Side-chain swaps in an antibody Fv against a RelE/ParE family toxin

The target is a bacterial type II toxin-antitoxin system toxin of the RelE/ParE family: MSYSLRIKGSAVKALRRIPKTDRVRLIEAIDRLAAEPAAGGVLKGEFQGLRRLRVGSYRIIYEVDQGELTILVVRIGHRKDVYR

The starting Fv, numbered sequentially along each chain, is: VH: QVQLQQSDAELVKPGASVKISCKASGYSYTYYSIHWAKQKPEQGLEWIGYIHDTVDLLKYNEKFKGKATLTADKSSSTAYMQLNSLTSEDSAVYFCKRFHEDHWGQGTTLTVSS VL: DIQMTQSPASLSVSVGETVTITCRASENVGKFVAWYQQKQGKSPQLLVYAASKLADGVPSRFSGSGSGTQYSLKINSLQSEDFGSYYCQHFYSYPLTFGGGTRLEIK

Modelled complex:
């Protein structure tokens, strides 16, 4: 059973500003999350309840809703900026 | 339920172009892409590429660059694949598919004959 | 590009037999492999995703396994409706290449 994917509007905007080559790699990683929702590590603190997937210098911050079988990508950005 | 409806079969002459459509309906979320595949008789499937309207991105299998052009109309939820400079090697069934679900279009048969 | 080498290209077997079809990826694809069944004249249908997870409604006589570069689809106790073509595909990175296919015929 695969998960449905959703991307928050602000994360879409961030993706569009990322160079095409990196954007392709990020989309590949997001697509794989539907088959492996737990691929990213669990986050703590103010990001508790979210997960982080590493893609080169970028991070994908996302939430898994097992009840709705949904993955919501919340943020995408460079590792130095995405947590701010 | 998501449904993909492809345009009808085409019979065309060599050198022509054709534009195959794939209309999606029953969307339940905002993230989707349409992928395209080619299947010749007695041969396997080849992935052509995808178009992702949400993030304004498309990617081609290198083999099909210059042969196929992928576009989408967001207002009608329809993706298109144009095939140019047709030869008999382009005669095949072409499928569209949503990546994250087992939803394939019914296939569009293209016959290129002299 | 990651190549998927599928074998055998064809098999002739009897109802009740057990079949194993394999795909070798040219690089590690991290279990991001799907298997499809295609009946003549029809669109492919998903059997297995994520290397080993059965799609909804697929009989338990089908199973997938593998990791890294080696993947298998096993069909226990073949039924008459299982004859047709089978394909693997990776979805690790673009392009999402397919295996060459396996035609499964009744003996």
């Amino acid at each position: 059973m695969s998960y449905s994917l959703r991307i928050k509007g602000s994360a879409v905007k961030a993706l569009r500003r990322i160079p095409k080559t990196d954007r392709v790699r990020l989309i590949e990683a997001i697509d794989r999350l539907a088959a492996e929702p737990a691929a990213g590590g669990v986050l703590k603190g103010e990001f508790q309840g979210l997960r982080r997937l590493r893609v080169g210098s970028y991070r994908i911050i996302y939430e898994v809703d097992q009840g709705e079988l949904t993955i919501l990508v919340v943020r995408i950005g460079h590792r130095k900026d995405v947590y701010r | 339920q998501v449904q993909l409806q492809q345009s009808d079969a085409e019979l065309v002459k060599p050198g022509a172009s054709v534009k195959i459509s794939c209309k999606a309906s029953g969307y339940s979320y905002t993230y989707y892409s349409i992928h395209w595949a080619k299947q010749k008789p007695e041969q396997g499937l080849e992935w052509i590429g995808y178009i992702h309207d949400t993030v304004d991105l498309l990617k081609y299998n290198e083999k099909f660059k210059g042969k196929a052009t992928l576009t989408a109309d967001k207002s009608s939820s329809t993706a298109y694949m144009q095939l140019n400079s047709l030869t008999s090697e382009d005669s095949a069934v072409y499928f569209c598919k949503r990546f994250h679900e087992d939803h394939w279009g019914q296939g569009t048969t293209l016959t290129v004959s002299s | 590009d990651i190549q998927m080498t599928q074998s055998p290209a064809s098999l002739s077997v009897s109802v009740g037999e057990t079949v194993t079809i394999t795909c070798r990826a040219s690089e590690n694809v991290g279990k991001f492999v799907a298997w499809y069944q295609q009946k003549q004249g029809k669109s492919p249908q998903l059997l297995v995703y994520a290397a080993s997870k059965l799609a909804d409604g697929v009989p338990s006589r089908f199973s997938g396994s593998g990791s890294g570069t080696q993947y298998s689809l096993k069909i226990n106790s073949l039924q008459s409706e299982d004859f047709g073509s089978y394909y693997c595909q990776h979805f690790y990175s673009y392009p999402l290449t397919f295996g060459g296919g396996t035609r499964l015929e009744i003996k």

All structures and binding effects described here are computed, and only experiments could confirm them.

The first design, light Phe32Leu, is predicted to impair binding severely. In the starting template, this CDR-L1 ring rests against target Arg32, Ala35 and Glu36, whereas leucine yields no reliable model of the complex. A broad, flat side chain may be needed to cover this helix end.

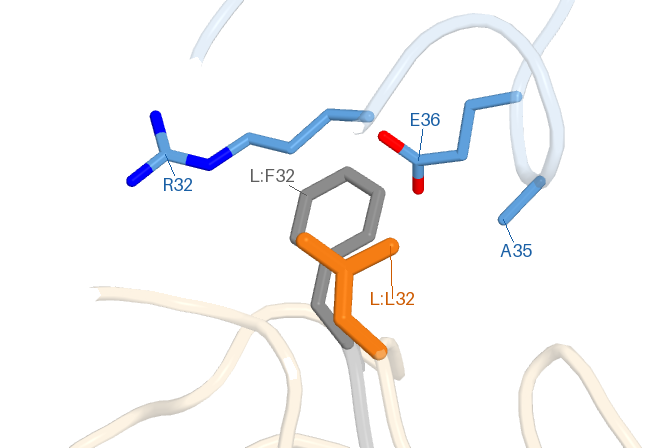
Light Phe32Leu beside target Arg32, Ala35 and Glu36, with the old side chain gray, the new one orange and target residues blue. The close-ups each come from a single predicted structure, whose polar contacts are dashed; the discussion ignores those that don't recur across predictions.

Heavy Thr30Asn + light Tyr92Trp is superior by the score and becomes the template. In CDR-H1, threonine only grazes target Arg6 and Ile7, while asparagine hydrogen-bonds to the Ile7 backbone. In CDR-L3, tryptophan keeps tyrosine's packing and backbone hydrogen bond with target Arg32. Heavy His100 loses its hydrogen bond to target Asp31. Either swap, or both, could account for the gain.

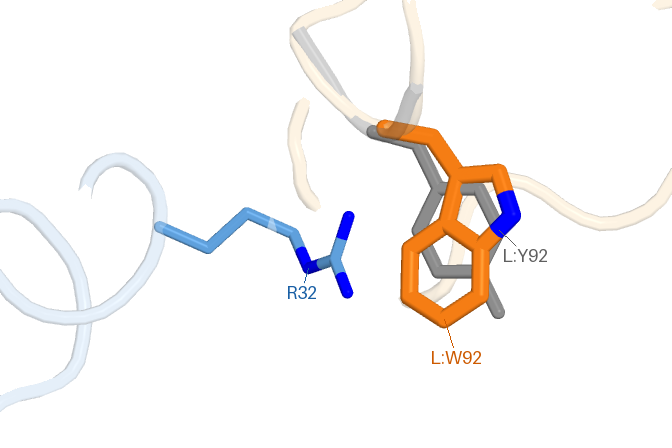
Light Tyr92Trp beside target Arg32.

Heavy His52Phe is predicted to improve binding and is carried forward. Both rings lie against target Ile27 from CDR-H2, but phenylalanine is less polar and probably suits this aliphatic neighbor better. The gain comes despite the loss of a salt bridge between heavy Asp56 and target Arg16.

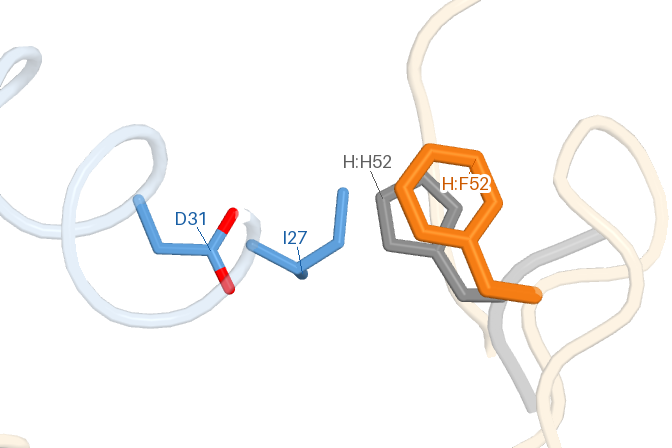
Heavy His52Phe with target Ile27 and Asp31.

With heavy His100Glu, the design is far inferior by the score and is set aside. The CDR-H3 histidine contacts target Leu5 and Ala34, but no dependable pose emerges with glutamate. A plausible cause is a negative charge placed among nonpolar residues and close to target Asp31.

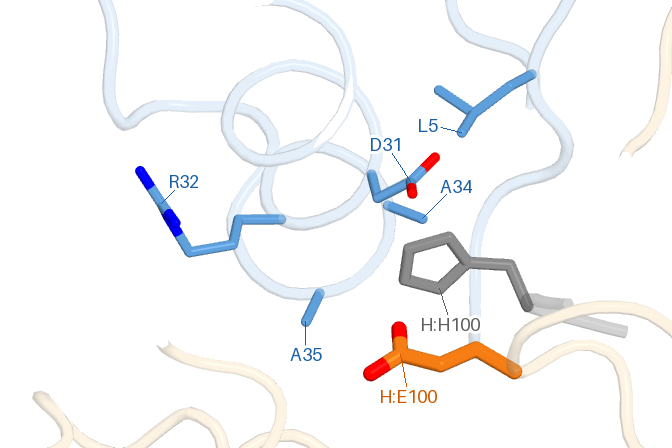
Heavy His100Glu, laid onto the earlier pose, with target Leu5, Asp31, Arg32, Ala34 and Ala35.

Heavy Thr54Gln leaves predicted binding about the same, so threonine stays. Both CDR-H2 residues touch target Val12 and make a backbone hydrogen bond with target Arg16. The longer side chain finds no new partner.

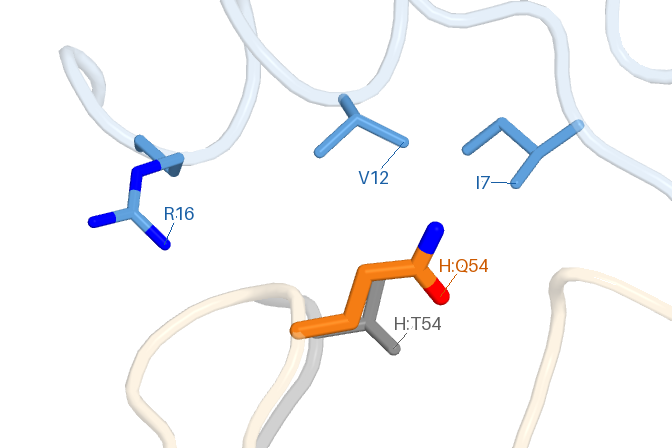
Heavy Thr54Gln with target Ile7, Val12 and Arg16.

Heavy His100Phe is level with the template by the score and is not adopted. The new ring keeps target Ala34 and trades Leu5 for Ser2 and Ala35, while light Asp56 gains a hydrogen bond to the target Met1 backbone. Histidine's polar atoms appear dispensable here.

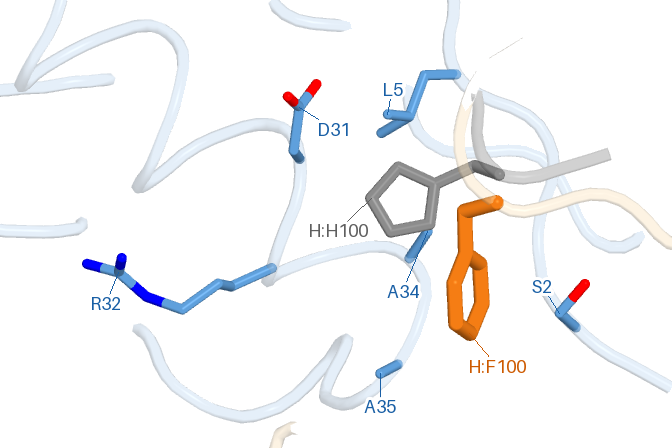
Heavy His100Phe with target Ser2, Leu5, Asp31, Arg32, Ala34 and Ala35.

For heavy Leu57Pro, the prediction is greatly impaired binding. The CDR-H2 leucine, which is retained, lies across Lys20, Arg23, Val24 and Ile27 on a target helix. Proline makes no lasting contact, and the Fv takes a different pose. Its constrained backbone may distort the loop as well as removing the packing.

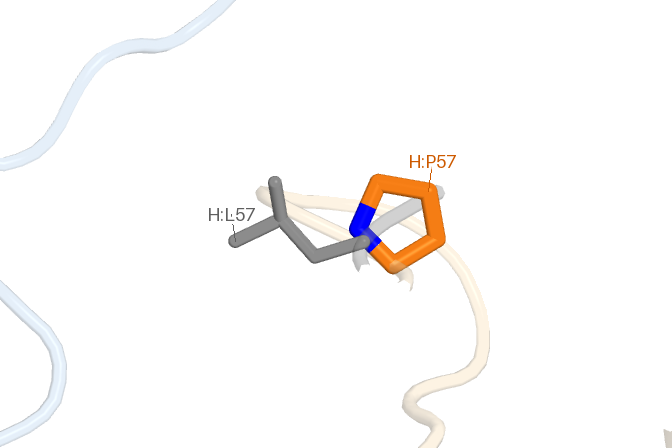
Heavy Leu57Pro, with the old binder laid onto the new pose and no target residue near enough to draw.

Heavy His100Ile makes no real difference to the score, and the template stands. Where histidine meets target Leu5 and Ala34, isoleucine merely brushes Asp31 and Ala34. Close packing thus seems optional at this position, which points to charge as the trouble with glutamate.

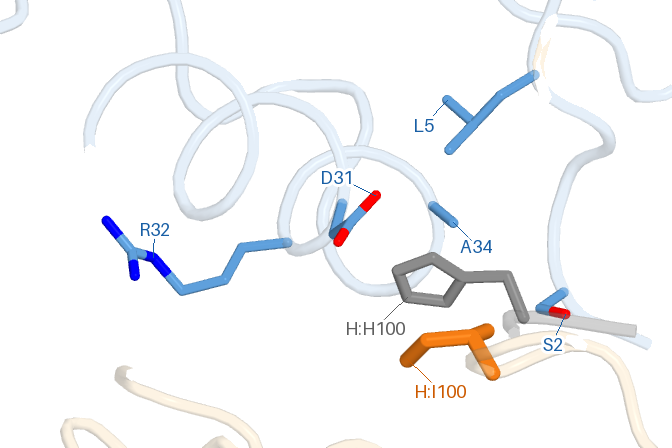
Heavy His100Ile with target Ser2, Leu5, Asp31, Arg32 and Ala34.

Predicted binding is also little changed by heavy Leu57Val, which is not kept. Valine still reaches target Arg23 and Ile27 but gives up Lys20 and Val24. Heavy Tyr31 loses contact with target Ile27, and heavy His100 regains its hydrogen bond to target Asp31. A shorter aliphatic side chain seems sufficient, suggesting that proline's effect involves more than size.

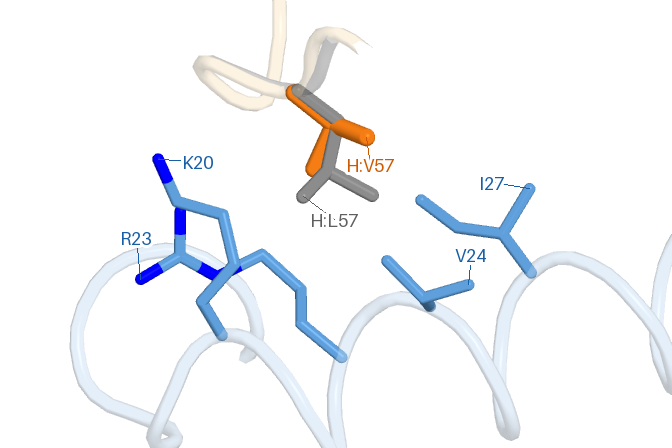
Heavy Leu57Val with target Lys20, Arg23, Val24 and Ile27.

Heavy Tyr31Phe proves markedly inferior by the score, so tyrosine remains. This CDR-H1 residue sits among target Leu5, Arg6, Ile7, Ile27 and Ile30 and hydrogen-bonds to Asp31. Phenylalanine touches only Ile7 and Val12. Heavy Asn30 loses target Ile7 and heavy Thr54 loses target Val12, and new hydrogen bonds from heavy Tyr29 and His100 do not compensate. The hydroxyl probably anchors the ring between the target's strand and helix.

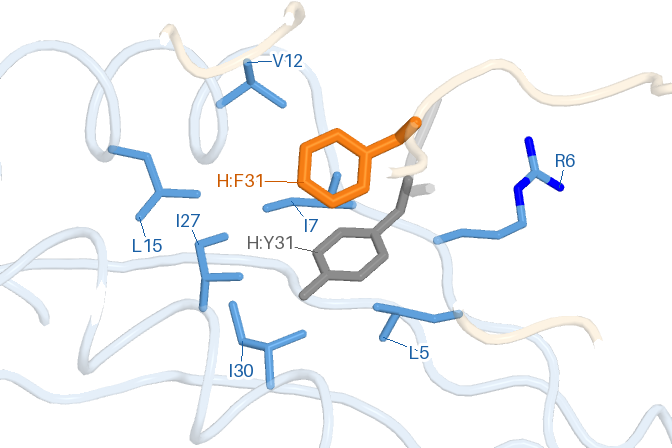
Heavy Tyr31Phe with target Leu5, Arg6, Ile7, Val12, Leu15, Ile27 and Ile30.

Heavy Asn30Thr + light Trp92Tyr, which restores two starting residues, is predicted to impair binding and is dropped. The hydrogen bonds with target Ile7 and Arg32 survive, but the template's packing against both is lost, although light Ala50 gains contact with target Ala35. Packing may therefore explain the advantage of asparagine and tryptophan, though their contributions cannot be separated.

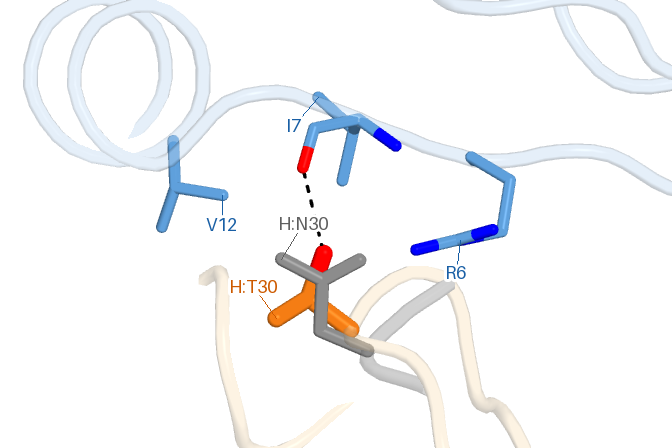
Heavy Asn30Thr with target Arg6, Ile7 and Val12.

Heavy Leu58Glu gives a design that is superior by the score and replaces the template. Leucine has no stable target contact at this CDR-H2 position, whereas glutamate forms a salt bridge with target Lys20. That charge pairing likely outweighs the contact lost between light Tyr49 and target Ala35.

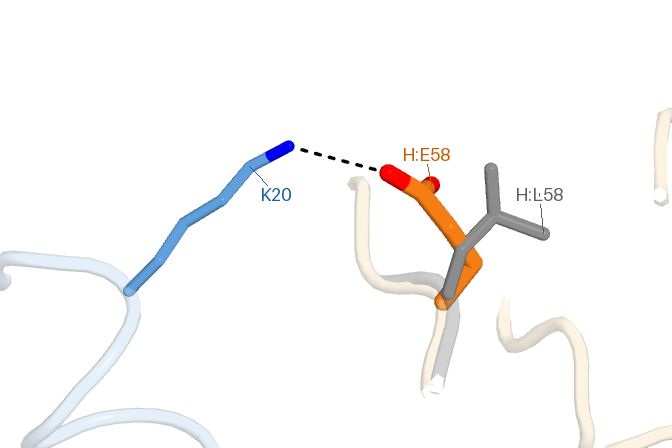
Heavy Leu58Glu beside target Lys20.

Light Asp56Met is roughly neutral for predicted binding and is not retained. The CDR-L2 aspartate only skims target Met1, while methionine settles against it, and heavy His100 gains contact with target Asp31. Added packing at a possibly mobile chain terminus seems to count for little.

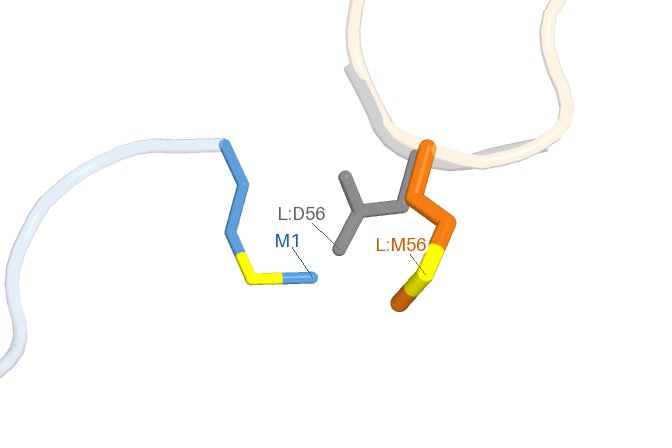
Light Asp56Met beside target Met1.

Light Gly30Arg scores about the same as the template, which keeps its glycine. This CDR-L1 position lies just within reach of target Glu36, yet arginine forms neither a salt bridge nor any other persistent contact. Light Tyr94 also loses its hydrogen bond to target Asp31, at no evident cost.

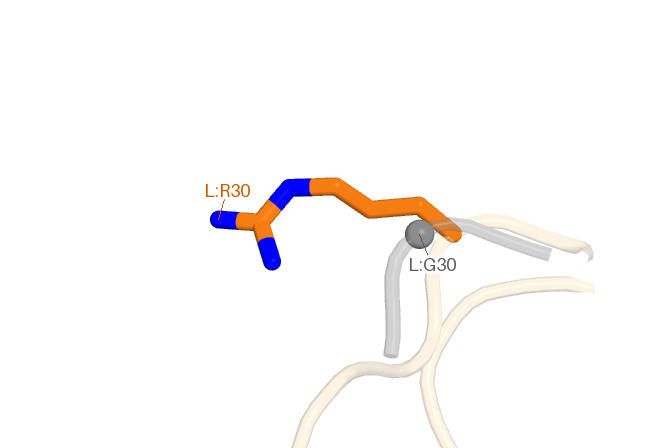
Light Gly30Arg, with no target residue near enough to draw.

Light Tyr49Ile has little effect on the score and is left out. The framework tyrosine contacts target Met1 and Ser2 and hydrogen-bonds to their backbone, and isoleucine does neither. Meanwhile, heavy His100 gains contact with target Asp31, and heavy Lys74 is no longer near the like charge of target Arg16. These shifts may offset the loss, or the terminus may simply matter little.

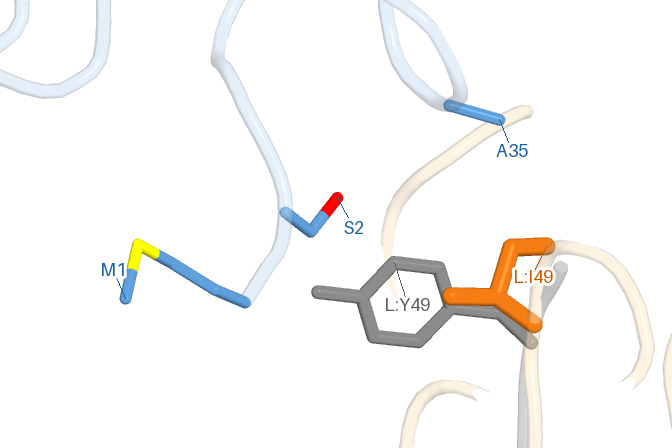
Light Tyr49Ile with target Met1, Ser2 and Ala35.

Light Tyr94Ser is predicted to improve binding and is adopted. The CDR-L3 tyrosine lies against target Val24 and Glu28 and hydrogen-bonds to Asp31. Serine gives up those contacts, keeps the backbone hydrogen bond with Glu28 and adds another through its side chain. Heavy Tyr50 now touches and hydrogen-bonds to target Glu28, and heavy Tyr31 bonds to the target Ile27 backbone. Removing the bulky ring may let the heavy chain sit more closely on the helix.

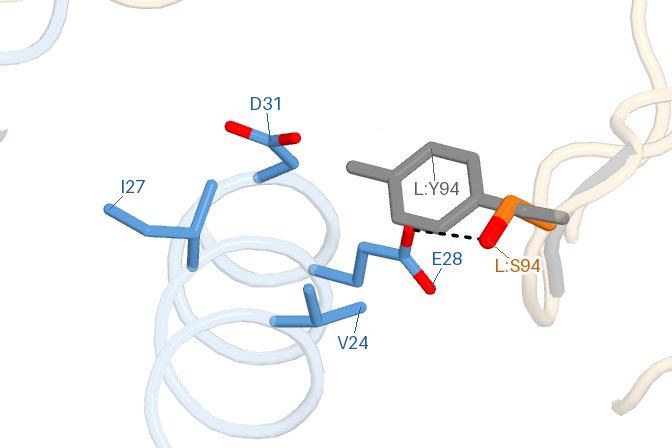
Light Tyr94Ser with target Val24, Ile27, Glu28 and Asp31.

This last design is the best overall, combining heavy Thr30Asn + His52Phe + Leu58Glu with light Tyr92Trp + Tyr94Ser. It is far superior to the start by the score, and its interface is modelled with confidence.

Its sequence is: VH: QVQLQQSDAELVKPGASVKISCKASGYSYNYYSIHWAKQKPEQGLEWIGYIFDTVDLEKYNEKFKGKATLTADKSSSTAYMQLNSLTSEDSAVYFCKRFHEDHWGQGTTLTVSS VL: DIQMTQSPASLSVSVGETVTITCRASENVGKFVAWYQQKQGKSPQLLVYAASKLADGVPSRFSGSGSGTQYSLKINSLQSEDFGSYYCQHFWSSPLTFGGGTRLEIK

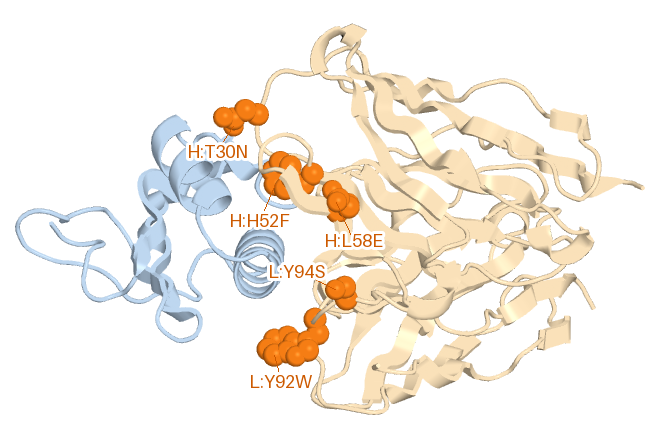
The final complex, with the target pale blue, the binder pale orange and side chains that differ from the start as orange spheres.

Against this target, the predictions favor a binder that covers the helix from Lys20 to Ala35 and the neighboring strand around Leu5 and Ile7. They favor tyrosine at heavy 31, its hydroxyl reaching target Asp31, and phenylalanine at light 32 over target Arg32 and Ala35. Target Ile27 is best met by nonpolar residues, with phenylalanine at heavy 52 and leucine or valine at heavy 57. Polar partners are preferred for target Lys20 and Glu28: glutamate at heavy 58 and a small serine at light 94, respectively. Asparagine at heavy 30 and tryptophan at light 92 are supported as a pair.

Heavy 100 accepts each uncharged residue tried, and the swaps at heavy 54 and light 30, 49 and 56 offer no predicted gain. The models argue against an acid at heavy 100, proline at heavy 57, leucine at light 32 and removal of the hydroxyl from heavy Tyr31.